The target is a transposase from Actinomycetota, possibly a single domain of it.

Target sequence: MPKPYPRELGDDVVRVARDRGPGVTVEEVAKDFGVHPMTLFKWLRQAEIDEGVKPGVSGGESAELGEARRRIKLLEQENEVLRRAAAYLSQASPPGKGSTRS

Starting minibinder: SKEKEKELRALYERLILLYELLGTYWRRFIYFLNVDDPNVSPEERKKLIRQYAFDISEARRQIKETKEEIEKLEQ

Backbone model:
Amino acid sequence: MPKPYPRELGDDVVRVARDRGPGVTVEEVAKDFGVHPMTLFKWLRQAEIDEGVKPGVSGGESAELGEARRRIKLLEQENEVLRRAAAYLSQASPPGKGSTRS
Amino acid sequence: SKEKEKELRALYERLILLYELLGTYWRRFIYFLNVDDPNVSPEERKKLIRQYAFDISEARRQIKETKEEIEKLEQ
């Protein structure tokens, strides 16, 4: 059975997850700290409640929607970087020329 | 409304899954563009690159459709 995590560890992992850069997922942060992704999701939601950002009224639904929007924004940024990297690499190794028309 | 909020939540969850999948496809696409994997033949490498390019295009289409649904619901 896994042991309960110390509260201080949870607070530190939440801080890292909130400040993660573009292209870093919650799952990747969870893996890096040896924490199950669902546990990290719960900690992030609870931290928003504890900080008074959300008053806790139907906080599960409101917190989940806010968390989803932040997650989407980070994923969009990650995917844009990946798209640009792929475009650069494709240009650096161009396919043969001369098969194009107008 | 509570019913609108439930629908929005489901659409956002779908969008998250689609972006996660898209990121996975981009990383695999980039890997095979850059890396000569000794366990993968040149023909298989080209096939995988084409397959991931298709998967990327399809995921982007579904993301666009999902975003349009969210936009309609929020209007």

All structures and effects on binding described here are computed predictions, not measurements.

## Variant 1: positions 20, 22, 23 and 67

In the predictions, changing the binder's Glu20 to Val, Leu22 to Asn, Gly23 to Ser and Lys67 to Tyr appears to compromise binding severely. Originally, Glu20 and Lys67 form salt bridges with target Arg71 and Glu76, while Leu22 and Gly23 meet target Asn79. The variant cannot be placed reliably. Losing the salt bridges may contribute, but no substitution can be singled out, and the starting design remains the current lead.

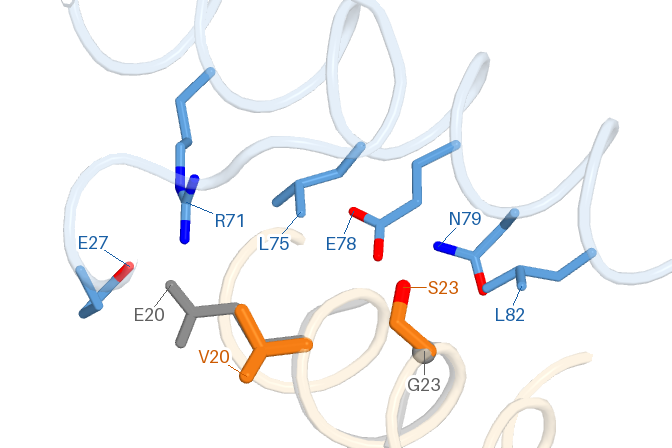
Glu20 to Val and Gly23 to Ser on the earlier pose near target Arg71, Leu75 and Asn79, with old side chains gray, new ones orange and target residues blue. Throughout, dashed lines are the polar contacts of just the one model drawn; the text goes by what most predictions agree on, which may be fewer bonds.

## Variant 2: position 9

The Arg9 to Lys variant is predicted to behave much like the current lead. The binder's arginine pairs with target Glu61 and Glu64, whereas lysine, in a shifted pose, keeps only Glu64, and binder Ile16 gains contact with target Leu75. Either positive side chain seems to suit this acidic patch. The substitution is not kept.

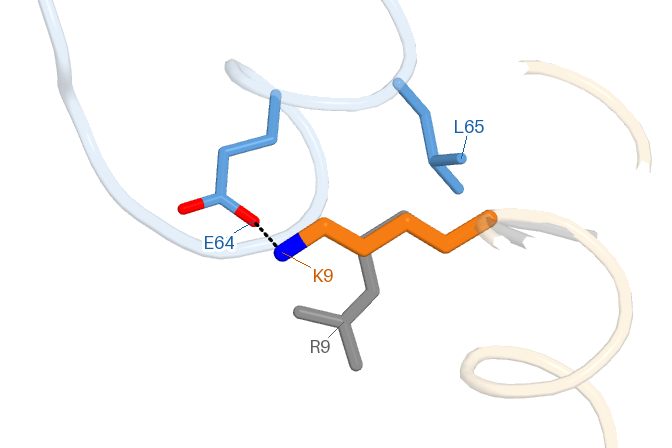
Arg9 to Lys on the new pose, beside target Glu64 and Leu65.

## Variant 3: position 30

In the Ile30 to Tyr variant, predicted recognition of the target is far poorer. Binder Ile30 sits against target Leu82 and Ala86, and with tyrosine no dependable arrangement emerges. The ring is probably too bulky for a place where the helices come close, so isoleucine stays.

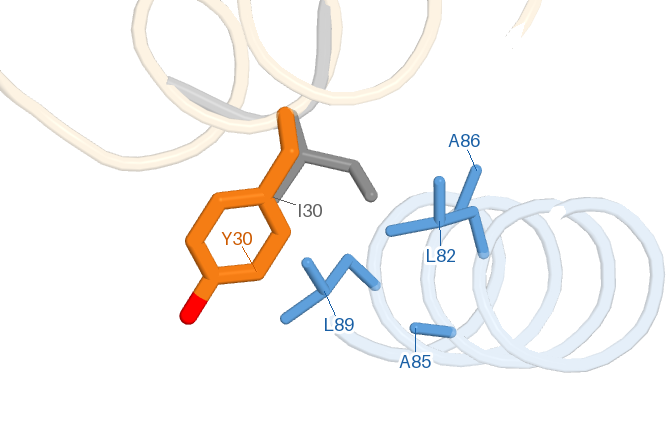
Ile30 to Tyr on the earlier pose, facing target Leu82, Ala86 and Leu89.

## Variant 4: position 33

If Leu33 to Val is applied to the binder, binding is expected to stay flat. Leucine only grazes target Ser90, and the shorter valine makes no lasting contact as the pose shifts. There seems to be little to lose here, and the current lead is unchanged.

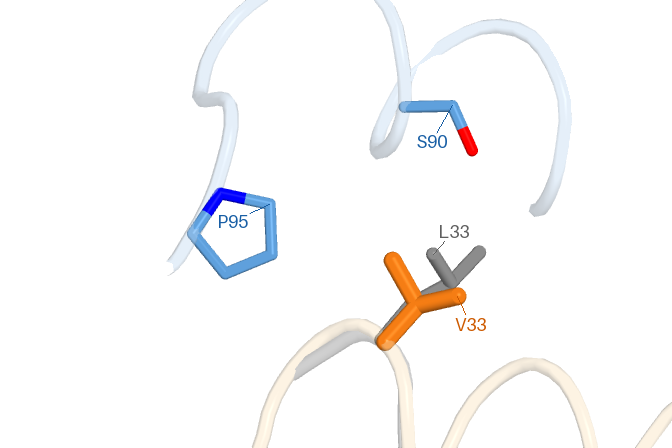
Leu33 to Val on the new pose, near target Ser90 and Pro95.

## Variant 5: positions 5, 15, 29 and 34

Predicted affinity after Glu5 to Met, Leu15 to Ile, Phe29 to His and Asn34 to Asp stands level with that of the current lead. Methionine removes a negative charge beside target Glu61 and lies against that residue and Leu65. Binder Ile15 and Asp34 preserve contacts with target Ile72 and Leu89, but His29 only brushes target Ala86, where phenylalanine was seated. The shifted pose also brings binder Glu13 near the like charge of target Glu48. Gains and losses may cancel, and nothing is carried forward.

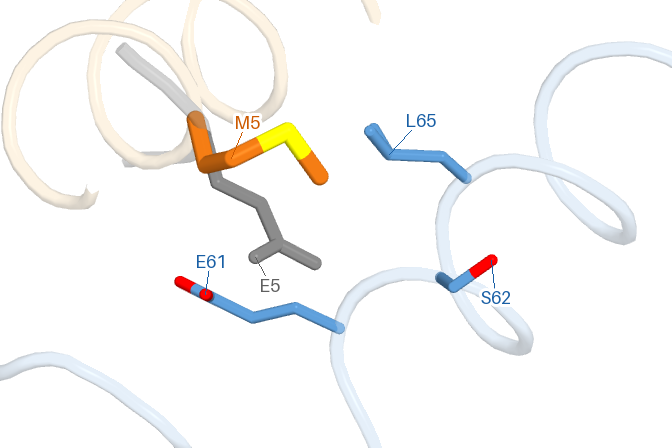
Glu5 to Met on the new pose, beside target Glu61 and Leu65.

## Variant 6: position 30

The computed effect of Ile30 to Phe on affinity is strongly detrimental. Where isoleucine fits against target Leu82 and Ala86, phenylalanine leaves the binder without a credible placement, and it is discarded. Since it lacks tyrosine's hydroxyl and fares similarly, the aromatic ring is the likely problem in both cases.

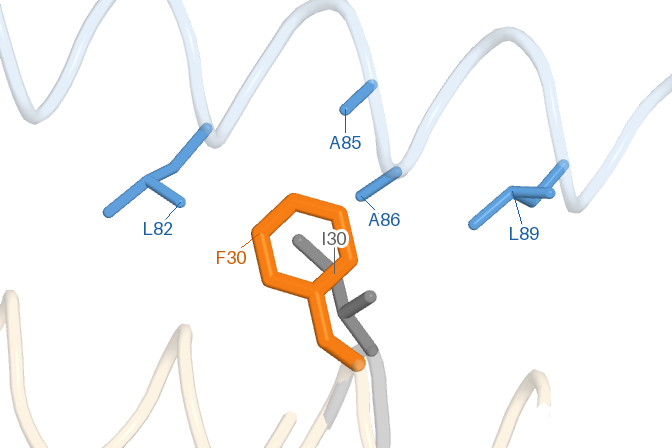
Ile30 to Phe on the earlier pose, facing target Leu82, Ala86 and Leu89.

## Variant 7: position 23

As modelled, Gly23 to Gln appears to be neutral. Glutamine keeps glycine's backbone hydrogen bond to target Asn79 and, in a shifted pose, adds a hydrogen bond to target Glu78 and packing against Leu82. Binder Arg14 also moves close to the like-charged target Arg45. The contacts do not settle why the additions bring no benefit, and glutamine is not adopted.

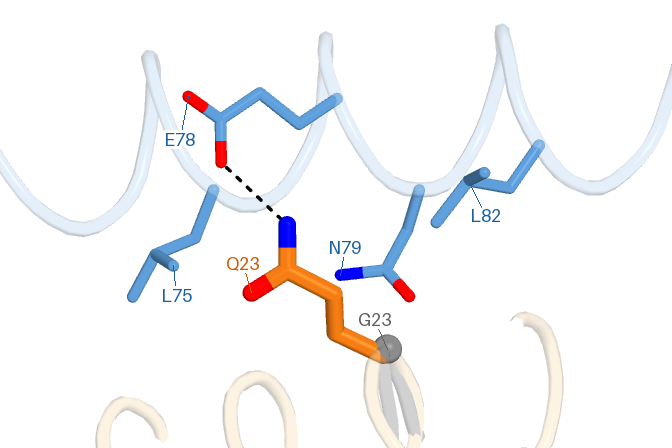
Gly23 to Gln on the new pose, among target Glu78, Asn79 and Leu82.

## Variant 8: position 23

The Gly23 to Ala variant is predicted to behave as an improved binder, and it becomes the current lead. The backbone hydrogen bond to target Asn79 persists, while a shift in pose brings binder Ile16 against target Leu75. Alanine adds no contact itself, but may steady the helix. Glutamine also favors helices more than glycine does, so alanine's small size probably matters too.

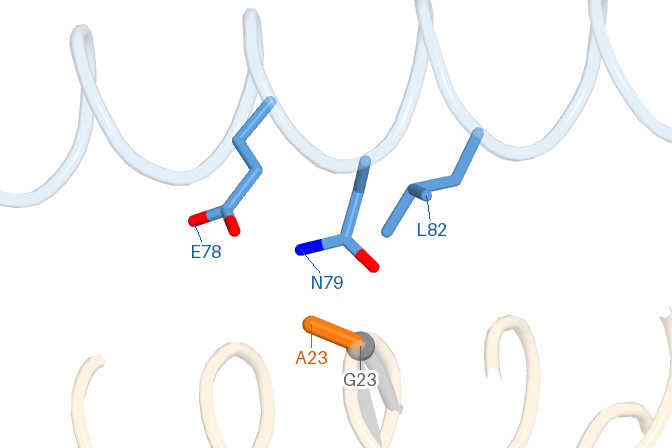
Gly23 to Ala on the new pose, among target Glu78, Asn79 and Leu82.

## Variant 9: positions 23, 24, 26 and 44

With Ala23 to Gly, Thr24 to Ile, Trp26 to Met and Glu44 to Gln, modelled recognition of the target is much poorer. The restored glycine only skims target Asn79 and Leu82. Methionine retains tryptophan's contacts with target Leu82 and Arg83 but loses Ala86, and neither Ile24 nor Gln44 engages the target steadily. Undoing the alanine and removing the broad ring are plausible causes, though they cannot be separated. The current lead stands.

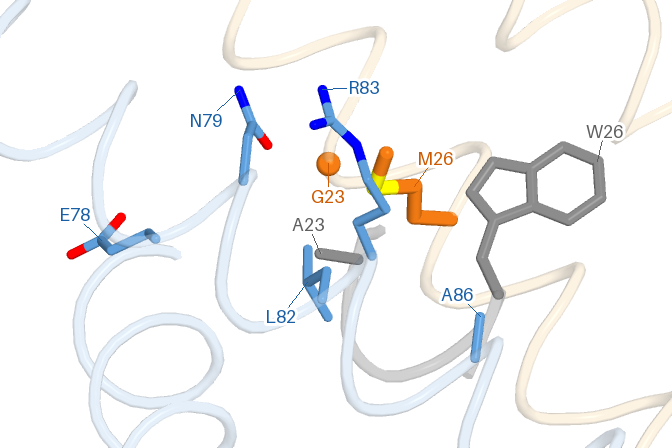
Trp26 to Met and Ala23 to Gly, opposite target Asn79, Leu82, Arg83 and Ala86.

## Variant 10: positions 12, 15, 16 and 62

If the binder takes Tyr12 to Thr, Leu15 to Val, Ile16 to Leu and Gln62 to Tyr, binding is expected to fall sharply. Tyr12 spans target Leu65, Ala68, Arg69 and Ile72 and hydrogen bonds to Arg69, whereas threonine reaches only Leu65 and Ala68. Binder Val15 still meets target Ile72, but Leu16 loses target Ala68. In the shifted pose, binder Tyr62 finds target Met38, Phe41 and Lys42, which apparently cannot make up for thinner packing along the main helix. The set is dropped.

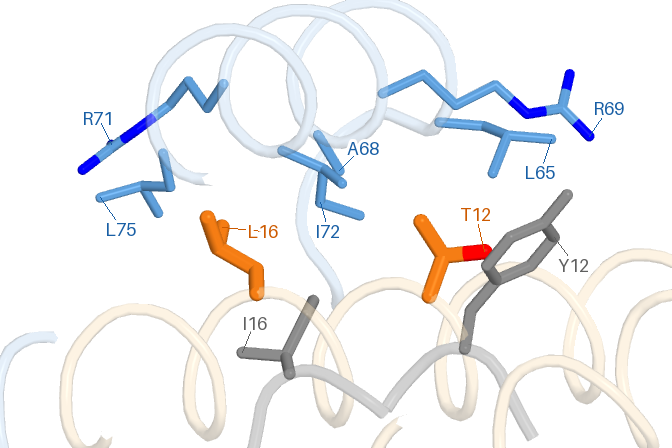
Tyr12 to Thr and Ile16 to Leu, opposite target Leu65, Ala68, Arg69 and Ile72.

## Variant 11: positions 6, 12, 25 and 27

Computed affinity after Lys6 to Pro, Tyr12 to Trp, Tyr25 to Pro and Arg27 to Met stands far below that of the current lead, which is retained. No trustworthy complex emerges. Both prolines fall in the binder's main contact helix and probably disrupt it, since proline cannot donate a backbone hydrogen bond. The variant also removes Arg27's salt bridge to target Glu78 and replaces the tyrosine bonded to target Arg69, so the cause is uncertain.

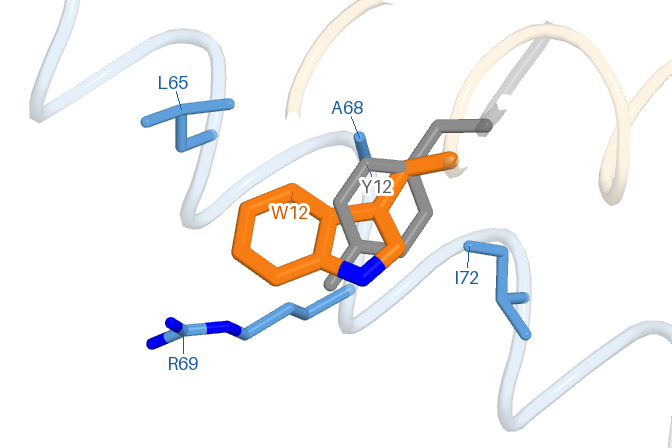
Tyr12 to Trp, with target Leu65, Ala68, Arg69 and Ile72.

## Variant 12: positions 5, 6, 9 and 67

For Glu5 to Asp, Lys6 to Tyr, Arg9 to Lys and Lys67 to Gly together, no real effect on affinity is expected. Binder Asp5 avoids the close approach to target Glu61, and position 6 remains out of contact. Lys9 keeps the salt bridge to target Glu64 but gives up Glu61 and Leu65, while Gly67 loses the bridge to target Glu76. That bridge seems dispensable, unless relieved repulsion masks its loss. None of these substitutions is kept.

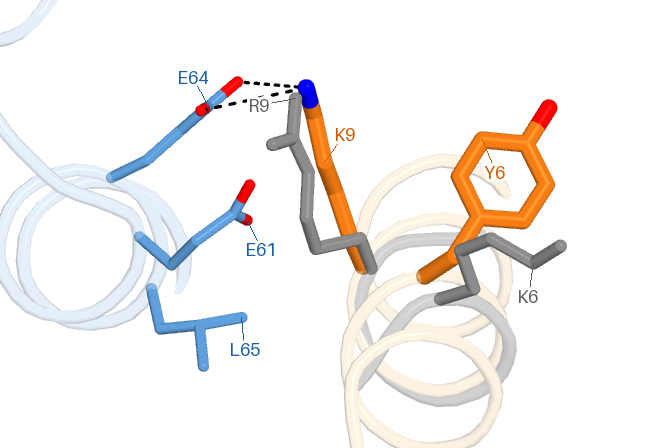
Arg9 to Lys and Lys6 to Tyr on the new pose, with target Glu61, Glu64 and Leu65.

## Variant 13: position 2

By the calculation, Lys2 to Leu appears to leave binding unchanged. The pose shifts, but neither side chain holds a contact with the target from this end of the binder, which probably explains the indifference. Lysine stays.

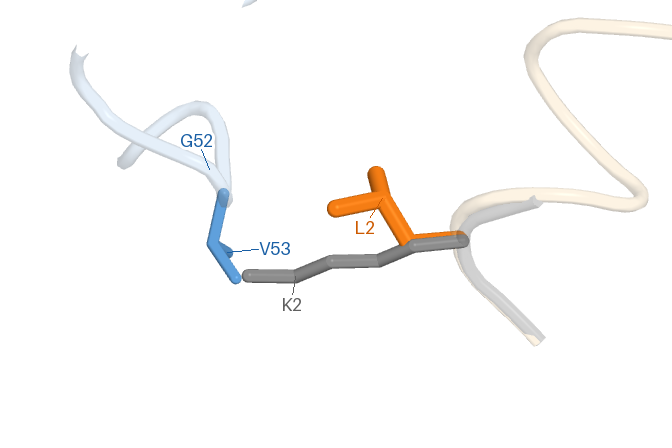
Lys2 to Leu on the new pose, with target Gly52 and Val53.

## Variant 14: position 19

The Tyr19 to Phe variant is modelled as equivalent to the current lead and does not replace it. The ring still rests on target Ile72, Leu75 and Glu76, and the backbone hydrogen bond to Asn79 survives. The hydrogen bond to Glu76 and packing against Asn79 disappear, while binder Glu5 settles against target Leu65. The hydroxyl thus seems to contribute little.

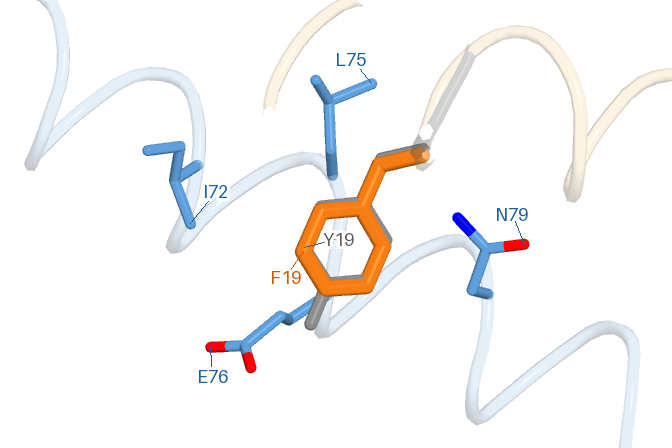
Tyr19 to Phe on the new pose, among target Ile72, Leu75, Glu76 and Asn79.

## Variant 15: position 19

In the Tyr19 to Glu variant, predicted recognition of the target is better, making this the current lead. Glutamate keeps the contact with target Leu75 and the backbone hydrogen bond to Asn79, and adds a further hydrogen bond to Asn79. It also gives up target Ile72 and sits near the negative Glu76, while binder Ile16 loses target Leu75. The new hydrogen bond, which neither aromatic residue makes, may outweigh those costs, though the contacts alone would hardly suggest a gain.

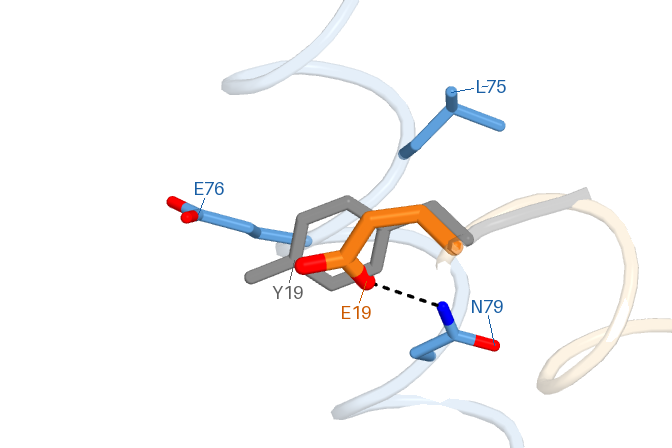
Tyr19 to Glu on the new pose, beside target Leu75, Glu76 and Asn79.

## Variant 16: positions 5, 9, 26 and 34

If Glu5 to Leu, Arg9 to Lys, Trp26 to Tyr and Asn34 to Ala are applied, binding is predicted to rise, and all four pass into the current lead. Leu5 adds uncharged packing against target Glu61 to the existing Leu65 contact. Lys9 leaves target Leu65 but pairs with Glu61 as well as Glu64. Tyr26 covers target Leu82, Arg83 and Ala86, as tryptophan did, and also reaches Asn79.

In the shifted pose, binder Ala34 and Leu33 both close onto target Leu89, which Asn34 only grazed. The fit seems better at both ends of the helix, but no single substitution can take the credit.

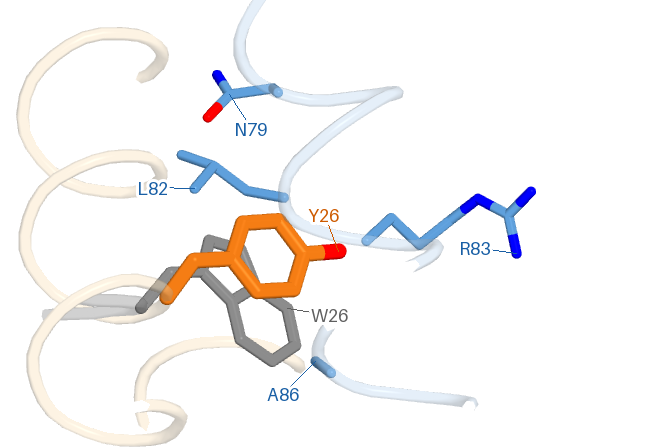
Trp26 to Tyr, against target Asn79, Leu82, Arg83 and Ala86.

## Variant 17: position 27

Expected affinity after Arg27 to Gln is on a par with that of the current lead. Glutamine loses the salt bridge to target Glu78 but still leans on Leu82, suggesting that the charge pair adds little. Arginine is retained.

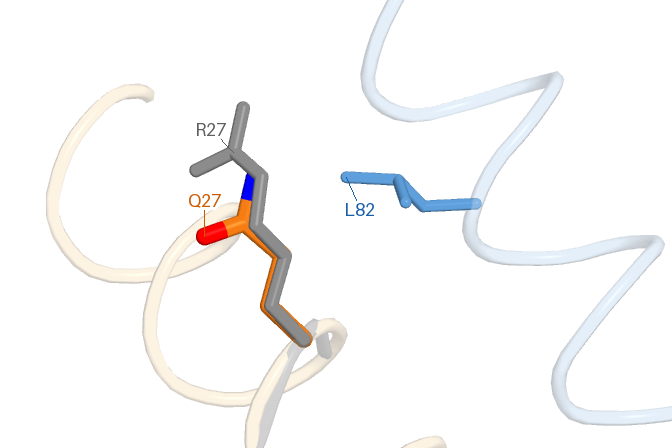
Arg27 to Gln on the new pose, beside target Leu82.

## Variant 18: position 34

The predicted effect of Ala34 to Gly on affinity is negligible. Removing the methyl group ends this position's contact with target Leu89 as the pose shifts, so that contact alone is unlikely to explain the gain in variant 16. The current lead keeps alanine.

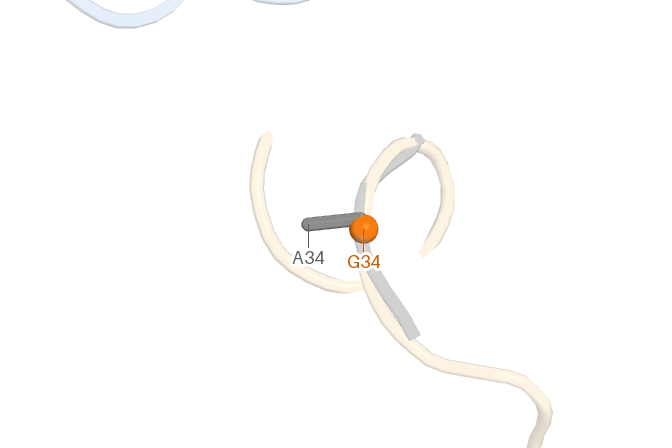
Ala34 to Gly on the new pose, with no target residue near enough to draw.

## Variant 19: positions 9, 26, 30 and 33

In the predictions, combining Lys9 to Arg, Tyr26 to Met, Ile30 to Asp and Leu33 to Ala appears to weaken binding greatly. The variant has no convincing placement and is set aside. Aspartate would put a charge where Ile30 meets the nonpolar target residues Leu82, Ala86 and Leu89. That is a likely penalty, although losing the binder's Tyr26 ring and Leu33 side chain could also weaken the same patch.

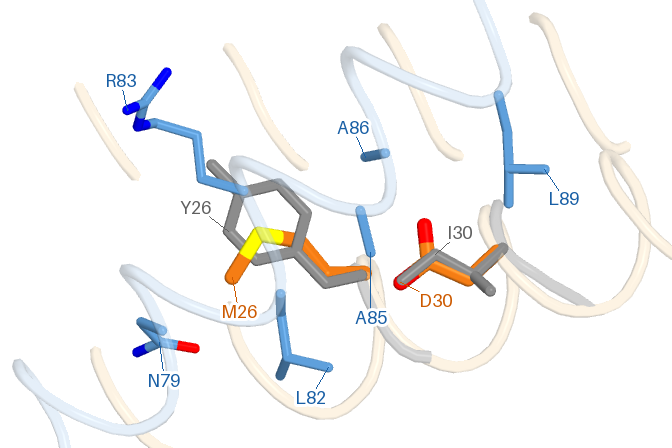
Ile30 to Asp and Tyr26 to Met on the earlier pose, facing target Leu82, Arg83, Ala86 and Leu89.

## The resulting design

The best design is variant 16, predicted to bind far better than the start. It carries Glu5 to Leu, Arg9 to Lys, Tyr19 to Glu, Gly23 to Ala, Trp26 to Tyr and Asn34 to Ala.

Final sequence: SKEKLKELKALYERLILLEELLATYYRRFIYFLAVDDPNVSPEERKKLIRQYAFDISEARRQIKETKEEIEKLEQ

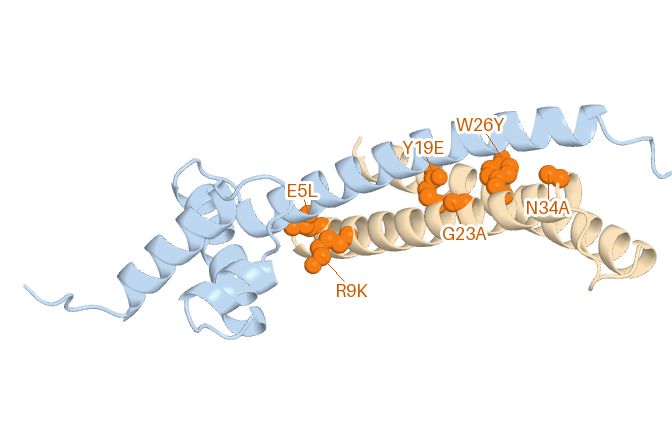
The final complex, with the target pale blue, the binder pale orange and side chains that differ from the start as orange spheres.

## What this target wants

The predictions favor a binder helix running along the target helix from Glu61 to Leu89. At one end, they favor a combination of nonpolar Leu5 against target Leu65 and a positive residue at binder position 9 for target Glu61 and Glu64. Binder Tyr12, Leu15 and Ile16 cover the surface around target Ala68 and Ile72, and Glu20 pairs with target Arg71, though none of these four is tested alone.

The clearest individual gains lie opposite target Asn79, with a hydrogen-bonding glutamate at binder position 19 and a small, helix-friendly alanine at 23. Farther along, the favored binder has an aromatic residue at 26 and a compact aliphatic isoleucine at 30 against target Leu82 and Ala86. Binder positions 2 and 34 and the salt bridges from 27 and 67 appear more forgiving.

The predictions argue most directly against aromatic rings at position 30. On the weaker evidence of combined substitutions, they also disfavor a negative charge there, smaller nonaromatic residues at 12 and 26, and prolines in the contact helix.